A protein surface that mixes aromatic rings with charged groups asks two things of a binder: to cover the rings with nonpolar atoms, and to leave the charges with partners or with water. The site on RecQ-mediated genome instability protein 2 from Araneoidea posed this problem for a 73-residue helical minibinder.

Target sequence: MSLCEKPARKLFINQCTKLVSEGLTANKHRSWTFLHKSQKYPAELIWIQGNIVNVSESQNSFMINDGTGIAVIASANKAPGYGAWITNGQYIMVIGEVLTTESSIEVRALKLTKLSDLNAESLWKLEVKDFWNFLEES

Starting binder: MLSQELIDIIQMIDNWLHIFEDEEDYKKVEYLAKKLKDLTKDNKDLFKKIISFLLKQSDNADVFEEIYNKVVQ

Predicted complex (target, then binder):
Amino acid sequence: MSLCEKPARKLFINQCTKLVSEGLTANKHRSWTFLHKSQKYPAELIWIQGNIVNVSESQNSFMINDGTGIAVIASANKAPGYGAWITNGQYIMVIGEVLTTESSIEVRALKLTKLSDLNAESLWKLEVKDFWNFLEES
Amino acid sequence: MLSQELIDIIQMIDNWLHIFEDEEDYKKVEYLAKKLKDLTKDNKDLFKKIISFLLKQSDNADVFEEIYNKVVQ
């Protein structure tokens, strides 16, 4: 699936628990939707941000914490933006595909971006809320 | 209430502005902005409201403003 040919939904990690599996696609991948205020939003791609809190020994995966929850980021070594900068405490952006929400939120990475702006984390908390409020109120 | 097609266009513009790197990205945002204009042709107030929101929310607001001015000519 090509990056940004579809919308990536801006979400906090605890909102990802509200994703609903709609079954398998023709390619045997799970189809996900985000249910928000009685409306369904296809969520083939999600956009999350957080601080790296646990990098696997192989460095192929890690966890991020956005203050609302923890997500596992899989296949990180195959995503554009992957690099040696992936260390605990680094604030990052992840665009990816949801793999599961049952025991933990797991996301296959499609794009990784290092966020070096000191304000990025506080701005994200506002950006997610403002974006969904705009869509609802317009 | 915004249509799903319009919502998707708004989110995609925001996505591309945040990961904006090159001329191909510029062309993608321009295409999406033209589609946004067409989808809101019967509601110019809504079009302007969406543009204003995207200029405030997204990175590369100067690039998006240039694209917007080009699209509305």
């Amino acid at each position: 699936m090509s990056l940004c040919e579809k919308p990536a939904r801006k979400l906090f990690i605890n909102q990802c628990t509200k994703l609903v599996s709609e079954g398998l696609t023709a390619n045997k991948h799970r189809s996900w939707t985000f249910l928000h205020k009685s409306q369904k939003y296809p969520a083939e791609l999600i956009w999350i941000q957080g601080n790296i809190v646990n990098v696997s020994e192989s460095q192929n995966s890690f966890m991020i914490n956005d203050g609302t929850g923890i997500a596992v980021i899989a296949s990180a070594n195959k995503a554009p933006g992957y690099g040696a900068w992936i260390t605990n405490g680094q604030y990052i952006m992840v665009i990816g595909e949801v793999l599961t929400t049952e025991s933990s939120i797991e996301v296959r990475a499609l794009k990784l971006t290092k966020l070096s702006d000191l304000n990025a984390e506080s701005l994200w908390k506002l950006e997610v809320k403002d974006f969904w409020n705009f869509l609802e109120e317009s | 209430m915004l249509s799903q097609e319009l919502i998707d266009i708004i989110q995609m513009i925001d996505n591309w502005l945040h990961i904006f790197e090159d001329e191909e990205d510029y062309k993608k945002v321009e295409y999406l902005a033209k589609k946004l204009k067409d989808l809101t042709k019967d509601n110019k107030d809504l079009f302007k409201k969406i543009i204003s929101f995207l200029l405030k929310q997204s990175d590369n607001a100067d690039v998006f403003e240039e694209i917007y001015n080009k699209v509305v000519q």

Each candidate was made from, and compared with, the reference, meaning the best design so far. All structures and changes in binding came from computation, not experiment. Residues below belong to the binder unless marked as the target's.

## Candidate 1

The substitutions were Met12 to Gln, Phe53 to Thr and Gln57 to Arg. Met12 had touched target Lys6 and Pro7, Phe53 target Asp130, Phe131 and Phe134, and Gln57 target Glu127 and Phe131. The predicted effect was negative. Gln12 gained a hydrogen bond and Arg57 a salt bridge, but Thr53 reached only target Phe134, so lost packing may have outweighed them.

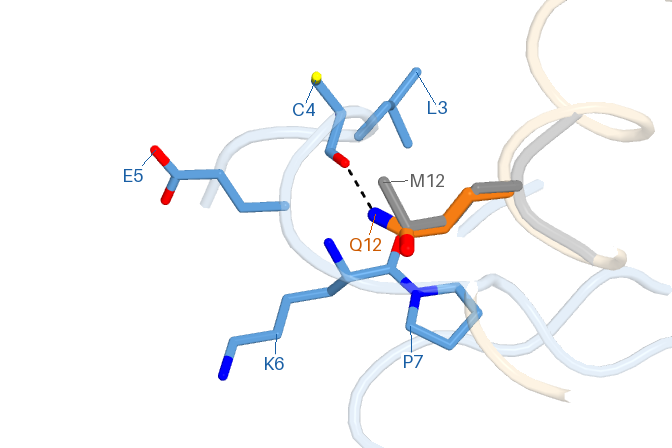
Met12 to Gln beside target Cys4, Lys6 and Pro7, with the old side chain gray, the new one orange and the target blue. Dashes in these pictures mark polar contacts in a single prediction; the text counts only contacts that most of the models share.

## Candidate 2

Lys28 to Asn changed a residue with no steady partner, while Phe53 to Val replaced the ring lying against the target helix. The modelled interaction got weaker. Asn28 met target Cys4, but valine, though hydrophobic, seemed too short to reach target Asp130 and Phe131.

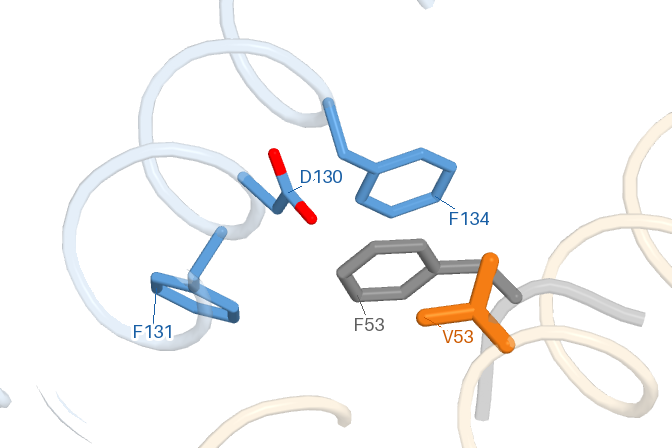
Phe53 to Val beside target Asp130, Phe131 and Phe134.

## Candidate 3

Leu2 to Val and His18 to Val accompanied Phe53 to Ala. Leu2 had rested on target Leu135 and Ser138, and His18 on target Trp47. Predicted affinity was far lower. The binder shifted, Val2 kept only target Leu135, and Ala53 had no steady contact, suggesting that the smaller side chains left too little support.

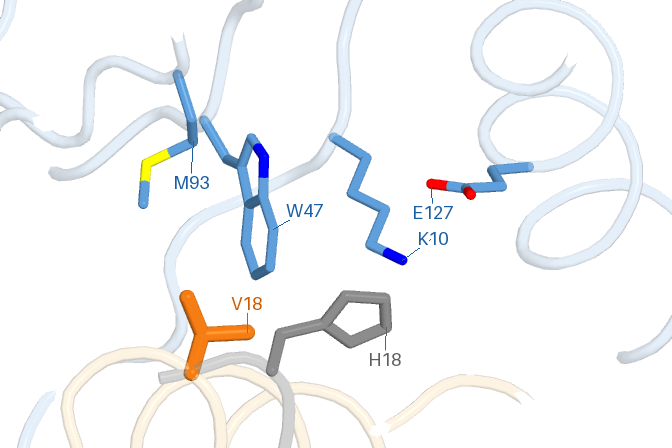
His18 to Val near target Trp47 and Met93.

## Candidate 4

This candidate combined Met1 to Arg, Ile50 to Val and Phe53 to Ile. Met1 had only grazed the target, whereas Ile50 and Phe53 shared target Phe134. It scored below the reference. Val50 scarcely reached that ring and Ile53 touched nothing else, which probably loosened the third helix's packing.

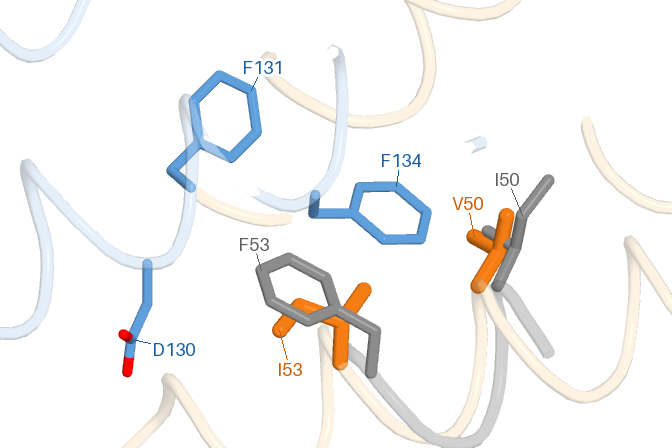
Phe53 to Ile and Ile50 to Val near target Phe131 and Phe134.

## Candidate 5

The first helix received Gln11 to Met, Met12 to Arg and Ile19 to Pro. Gln11 had hydrogen-bonded to target Arg9, Met12 had touched target Lys6 and Pro7, and Ile19 target Cys4 and Met93. The predicted effect was strongly negative. Met11 gained nonpolar contacts, but Glu21 lost its salt bridge to target Lys111. Proline, which lacks a backbone amide hydrogen, may have distorted the helix end.

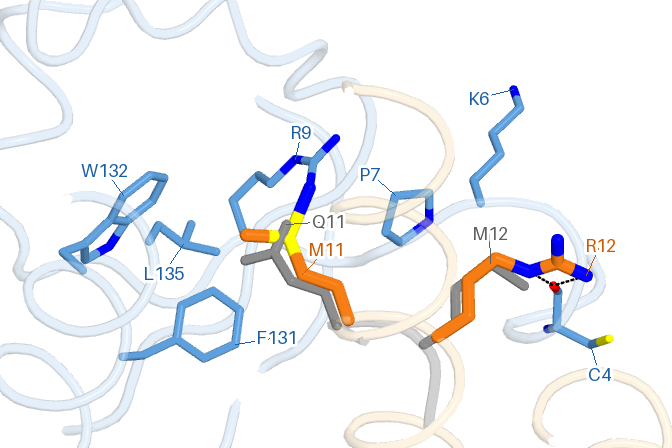
Gln11 to Met and Met12 to Arg near target Pro7, Arg9 and Phe131.

## Candidate 6

His18 to Tyr altered a neighbor of target Trp47, and Phe53 to Asn replaced the ring against target Phe131 and Phe134. The candidate scored far below the reference. Tyr18 added target Met93, while Asn53 kept only target Phe134. A small polar amide was probably a poor cover for this aromatic patch.

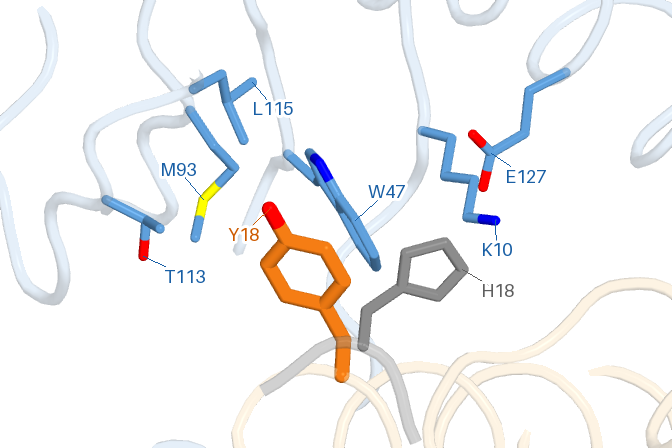
His18 to Tyr near target Trp47 and Met93.

## Candidate 7

Asp8 to His, Trp16 to Tyr and Phe53 to Leu came together. Asp8 had formed a salt bridge with target Arg9, and Trp16 a hydrogen bond to the backbone of target Cys4. The modelled interaction got much weaker. The binder could not be placed reliably, so no new contacts were available to explain why.

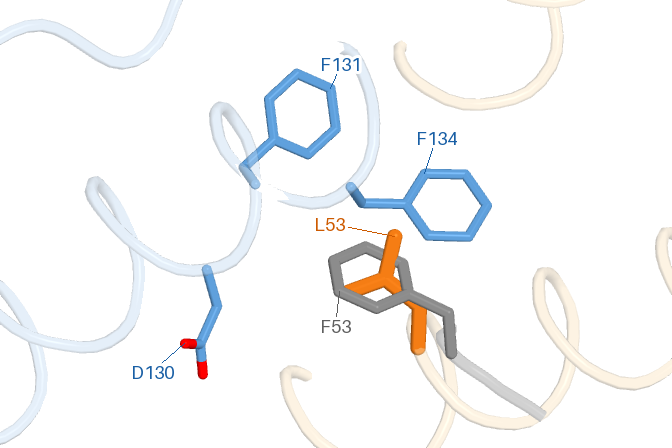
Phe53 to Leu with target Asp130, Phe131 and Phe134.

## Candidate 8

Ile10 to Ser and Gln11 to Ser changed neighbors of target Phe131, and Ile50 to Leu a neighbor of target Phe134. Predicted affinity was much lower. The complex's geometry was uncertain, although small serines would plausibly leave target Phe131 exposed.

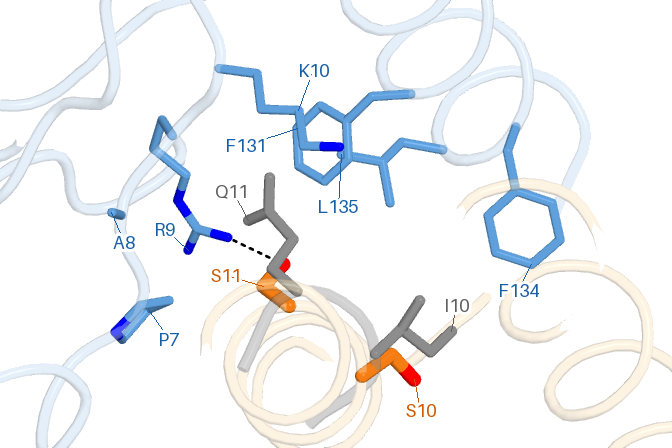
Gln11 to Ser and Ile10 to Ser with target Arg9, Phe131 and Leu135.

## Candidate 9

Next came Asn15 to Ile, Phe53 to Val and Gln57 to Val. Asn15 and Gln57 had hydrogen-bonded to the target backbone at Ala8 and Glu127, respectively. The result scored far below the reference. No dependable arrangement emerged, and the cost could not be assigned to any single substitution.

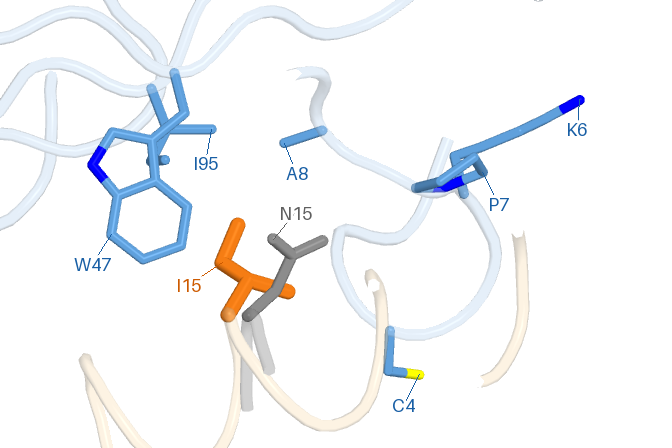
Asn15 to Ile with target Ala8 and Trp47.

## Candidate 10

Gln11 to Phe was joined by Asn15 to Ala and Lys28 to Asn. Gln11 had touched target Arg9 and Phe131, Asn15 target Ala8 and Trp47, and Lys28 nothing steadily. The predicted effect was positive, and all three substitutions passed into the new reference.

Phe11 settled among target Pro7, Arg9, Lys10, Phe131, Trp132 and Leu135. Ala15 stayed against target Trp47, and Asn28 met target Cys4. A phenyl ring can pack against both aromatics and the carbon chains of basic residues, which may have repaid the hydrogen bonds lost at positions 11, 15 and 16. Its contribution was not isolated, however.

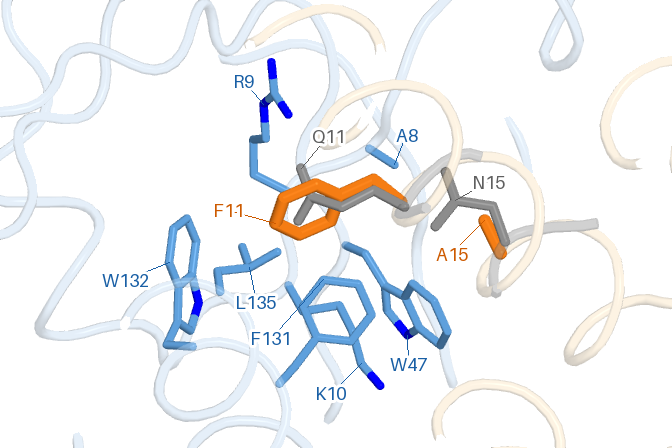
Gln11 to Phe and Asn15 to Ala near target Arg9, Trp47, Phe131 and Trp132.

## Candidate 11

The substitutions were Leu2 to Ala, Phe11 to Asn and Leu32 to Ala. In the reference, Leu2 touched target Ser138, Phe11 filled the space beside target Trp132, and Leu32 touched target Cys4. The modelled interaction became far weaker. Asn11 hydrogen-bonded to target Ala8 and Arg9 but lost target Lys10, Trp132 and Leu135, and Ala32 fell out of contact. Polar bonds apparently could not replace the missing packing.

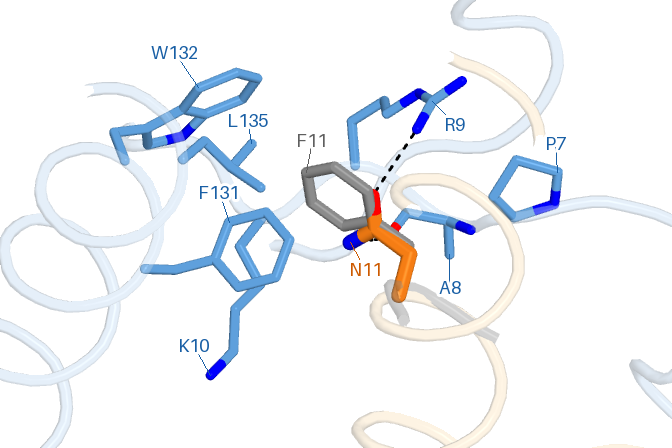
Phe11 to Asn near target Ala8, Arg9, Phe131 and Trp132.

## Candidate 12

Leu2 to Met and His18 to Lys changed the residues lying against target Ser138 and Trp47, respectively. Predicted affinity was higher, and both were carried into the reference. Met2 added target Leu135, and Lys18 added target Met93. Long, flexible side chains may have reached nonpolar surface more easily, though either substitution could have supplied the gain.

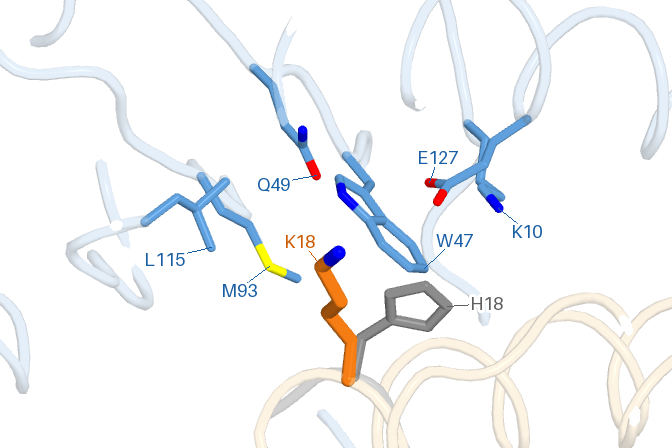
His18 to Lys near target Trp47, Met93 and Glu127.

## Candidate 13

Met2 to Asn was paired with Met12 to Tyr. Met2 had covered target Leu135 and Ser138, while Met12 lay along the target from Cys4 to Pro7. The predicted effect was large and negative. Tyr12 made hydrogen bonds to the target backbone, but Asn2 had no steady partner and Phe11 lost target Pro7. The uncovered surface, crowding by tyrosine, or both may have been responsible.

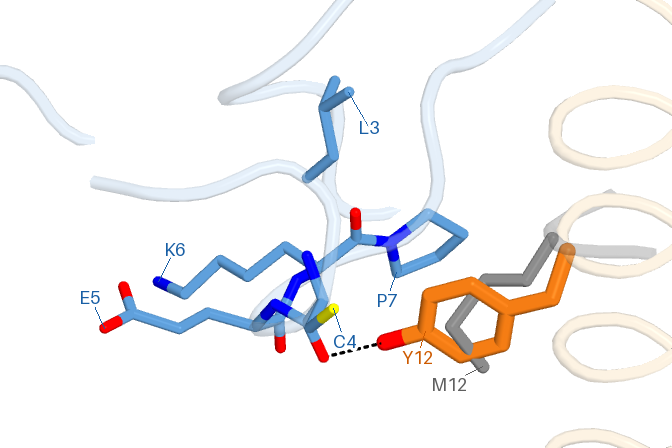
Met12 to Tyr beside target Cys4, Glu5, Lys6 and Pro7.

## Candidate 14

Asp14 to Ala came with Asp59 to Lys. Asp14 had formed a salt bridge with target Lys10 and touched target Trp47 and Phe131, whereas Asp59 had no steady contact. The candidate scored far below the reference. Its placement was unreliable, but removing the partner of target Lys10 was a plausible cause.

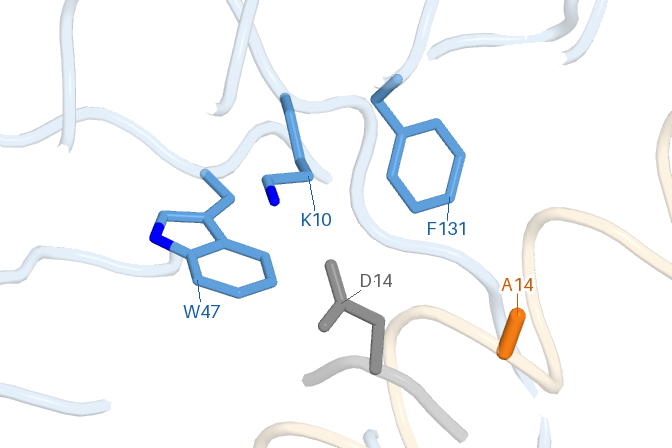
Asp14 to Ala, overlaid on the reference pose, with target Lys10, Trp47 and Phe131.

## Candidate 15

This candidate carried Met2 to Leu, Ile19 to Thr and Ile50 to Thr. Met2 had touched target Leu135 and Ser138, Ile19 target Leu3, Met93 and Lys111, and Ile50 target Phe134. Predicted affinity was lower. Most contacts survived, though Thr19 lost target Leu3. Threonine's smaller size and hydroxyl probably suited these largely nonpolar patches less well.

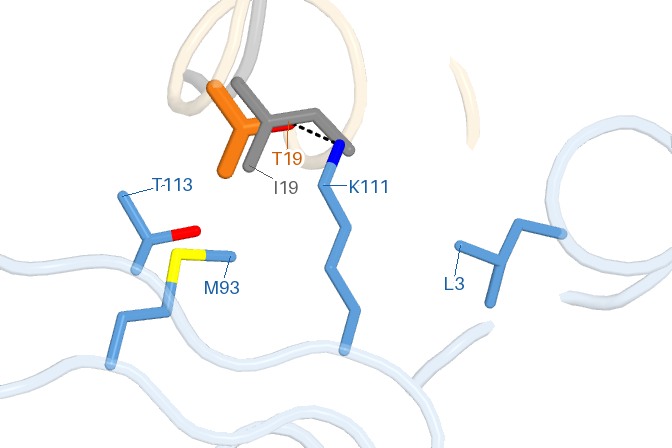
Ile19 to Thr near target Leu3, Met93 and Lys111.

## Candidate 16

Met1 to Ser changed a residue that only brushed target Gln39 and Ser138, and Asp59 to Lys one outside the interface. The predicted effect was about neutral, and the reference stayed. Ser1 and Lys59 remained peripheral, while new polar bonds from Lys18 to target Gln49 and Glu127 brought no evident gain. Because Lys59 was tolerated here, Asp14 to Ala became the likelier cause of candidate 14's decline.

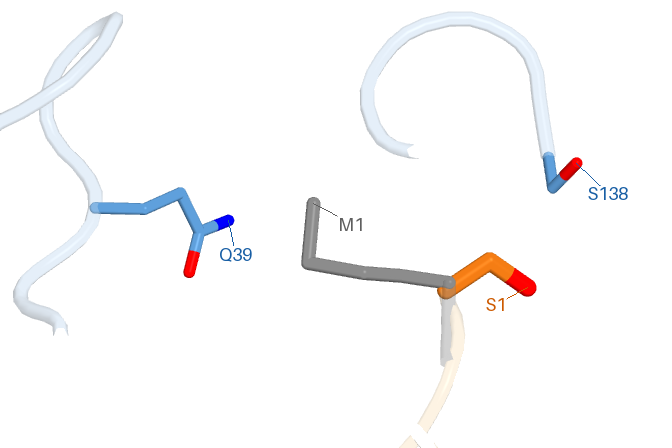
Met1 to Ser near target Gln39 and Ser138.

## What the predictions favored

The best design was candidate 12, which scored above the start and had a confidently predicted interface. It carried Leu2 to Met, Gln11 to Phe, Asn15 to Ala, His18 to Lys and Lys28 to Asn.

Final binder: MMSQELIDIIFMIDAWLKIFEDEEDYKNVEYLAKKLKDLTKDNKDLFKKIISFLLKQSDNADVFEEIYNKVVQ

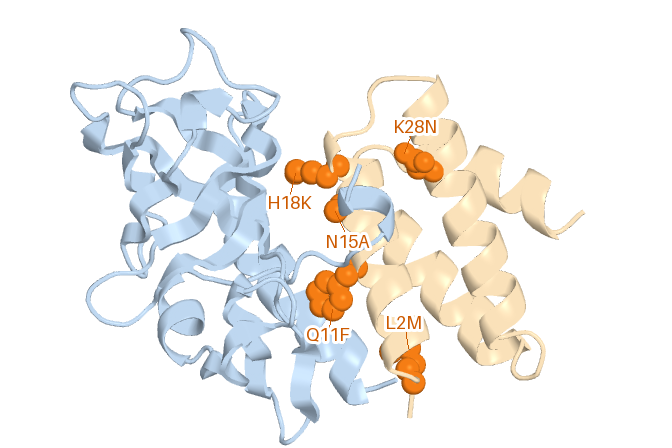
The final complex, with the target pale blue, the binder pale orange and side chains that differ from the start as orange spheres.

The predictions favored aromatic cover for the target's aromatic helix, with Phe11 beside target Phe131 and Trp132, and Phe53 across target Phe131 and Phe134. Every candidate that replaced either ring scored lower, although each carried other substitutions too. Around these rings, the favored design kept sizeable nonpolar side chains at positions 2, 10, 12, 19 and 50, with a small Ala15 and a long Lys18 against target Trp47. It also kept acids facing the target's basic loop: Asp14 for target Lys10 and, on weaker evidence, Asp8 for target Arg9.

The predictions argued against shrinking the nonpolar residues or making them polar, removing the acid at position 14, and possibly placing proline in the first helix. New hydrogen bonds did not rescue candidates that gave up packing.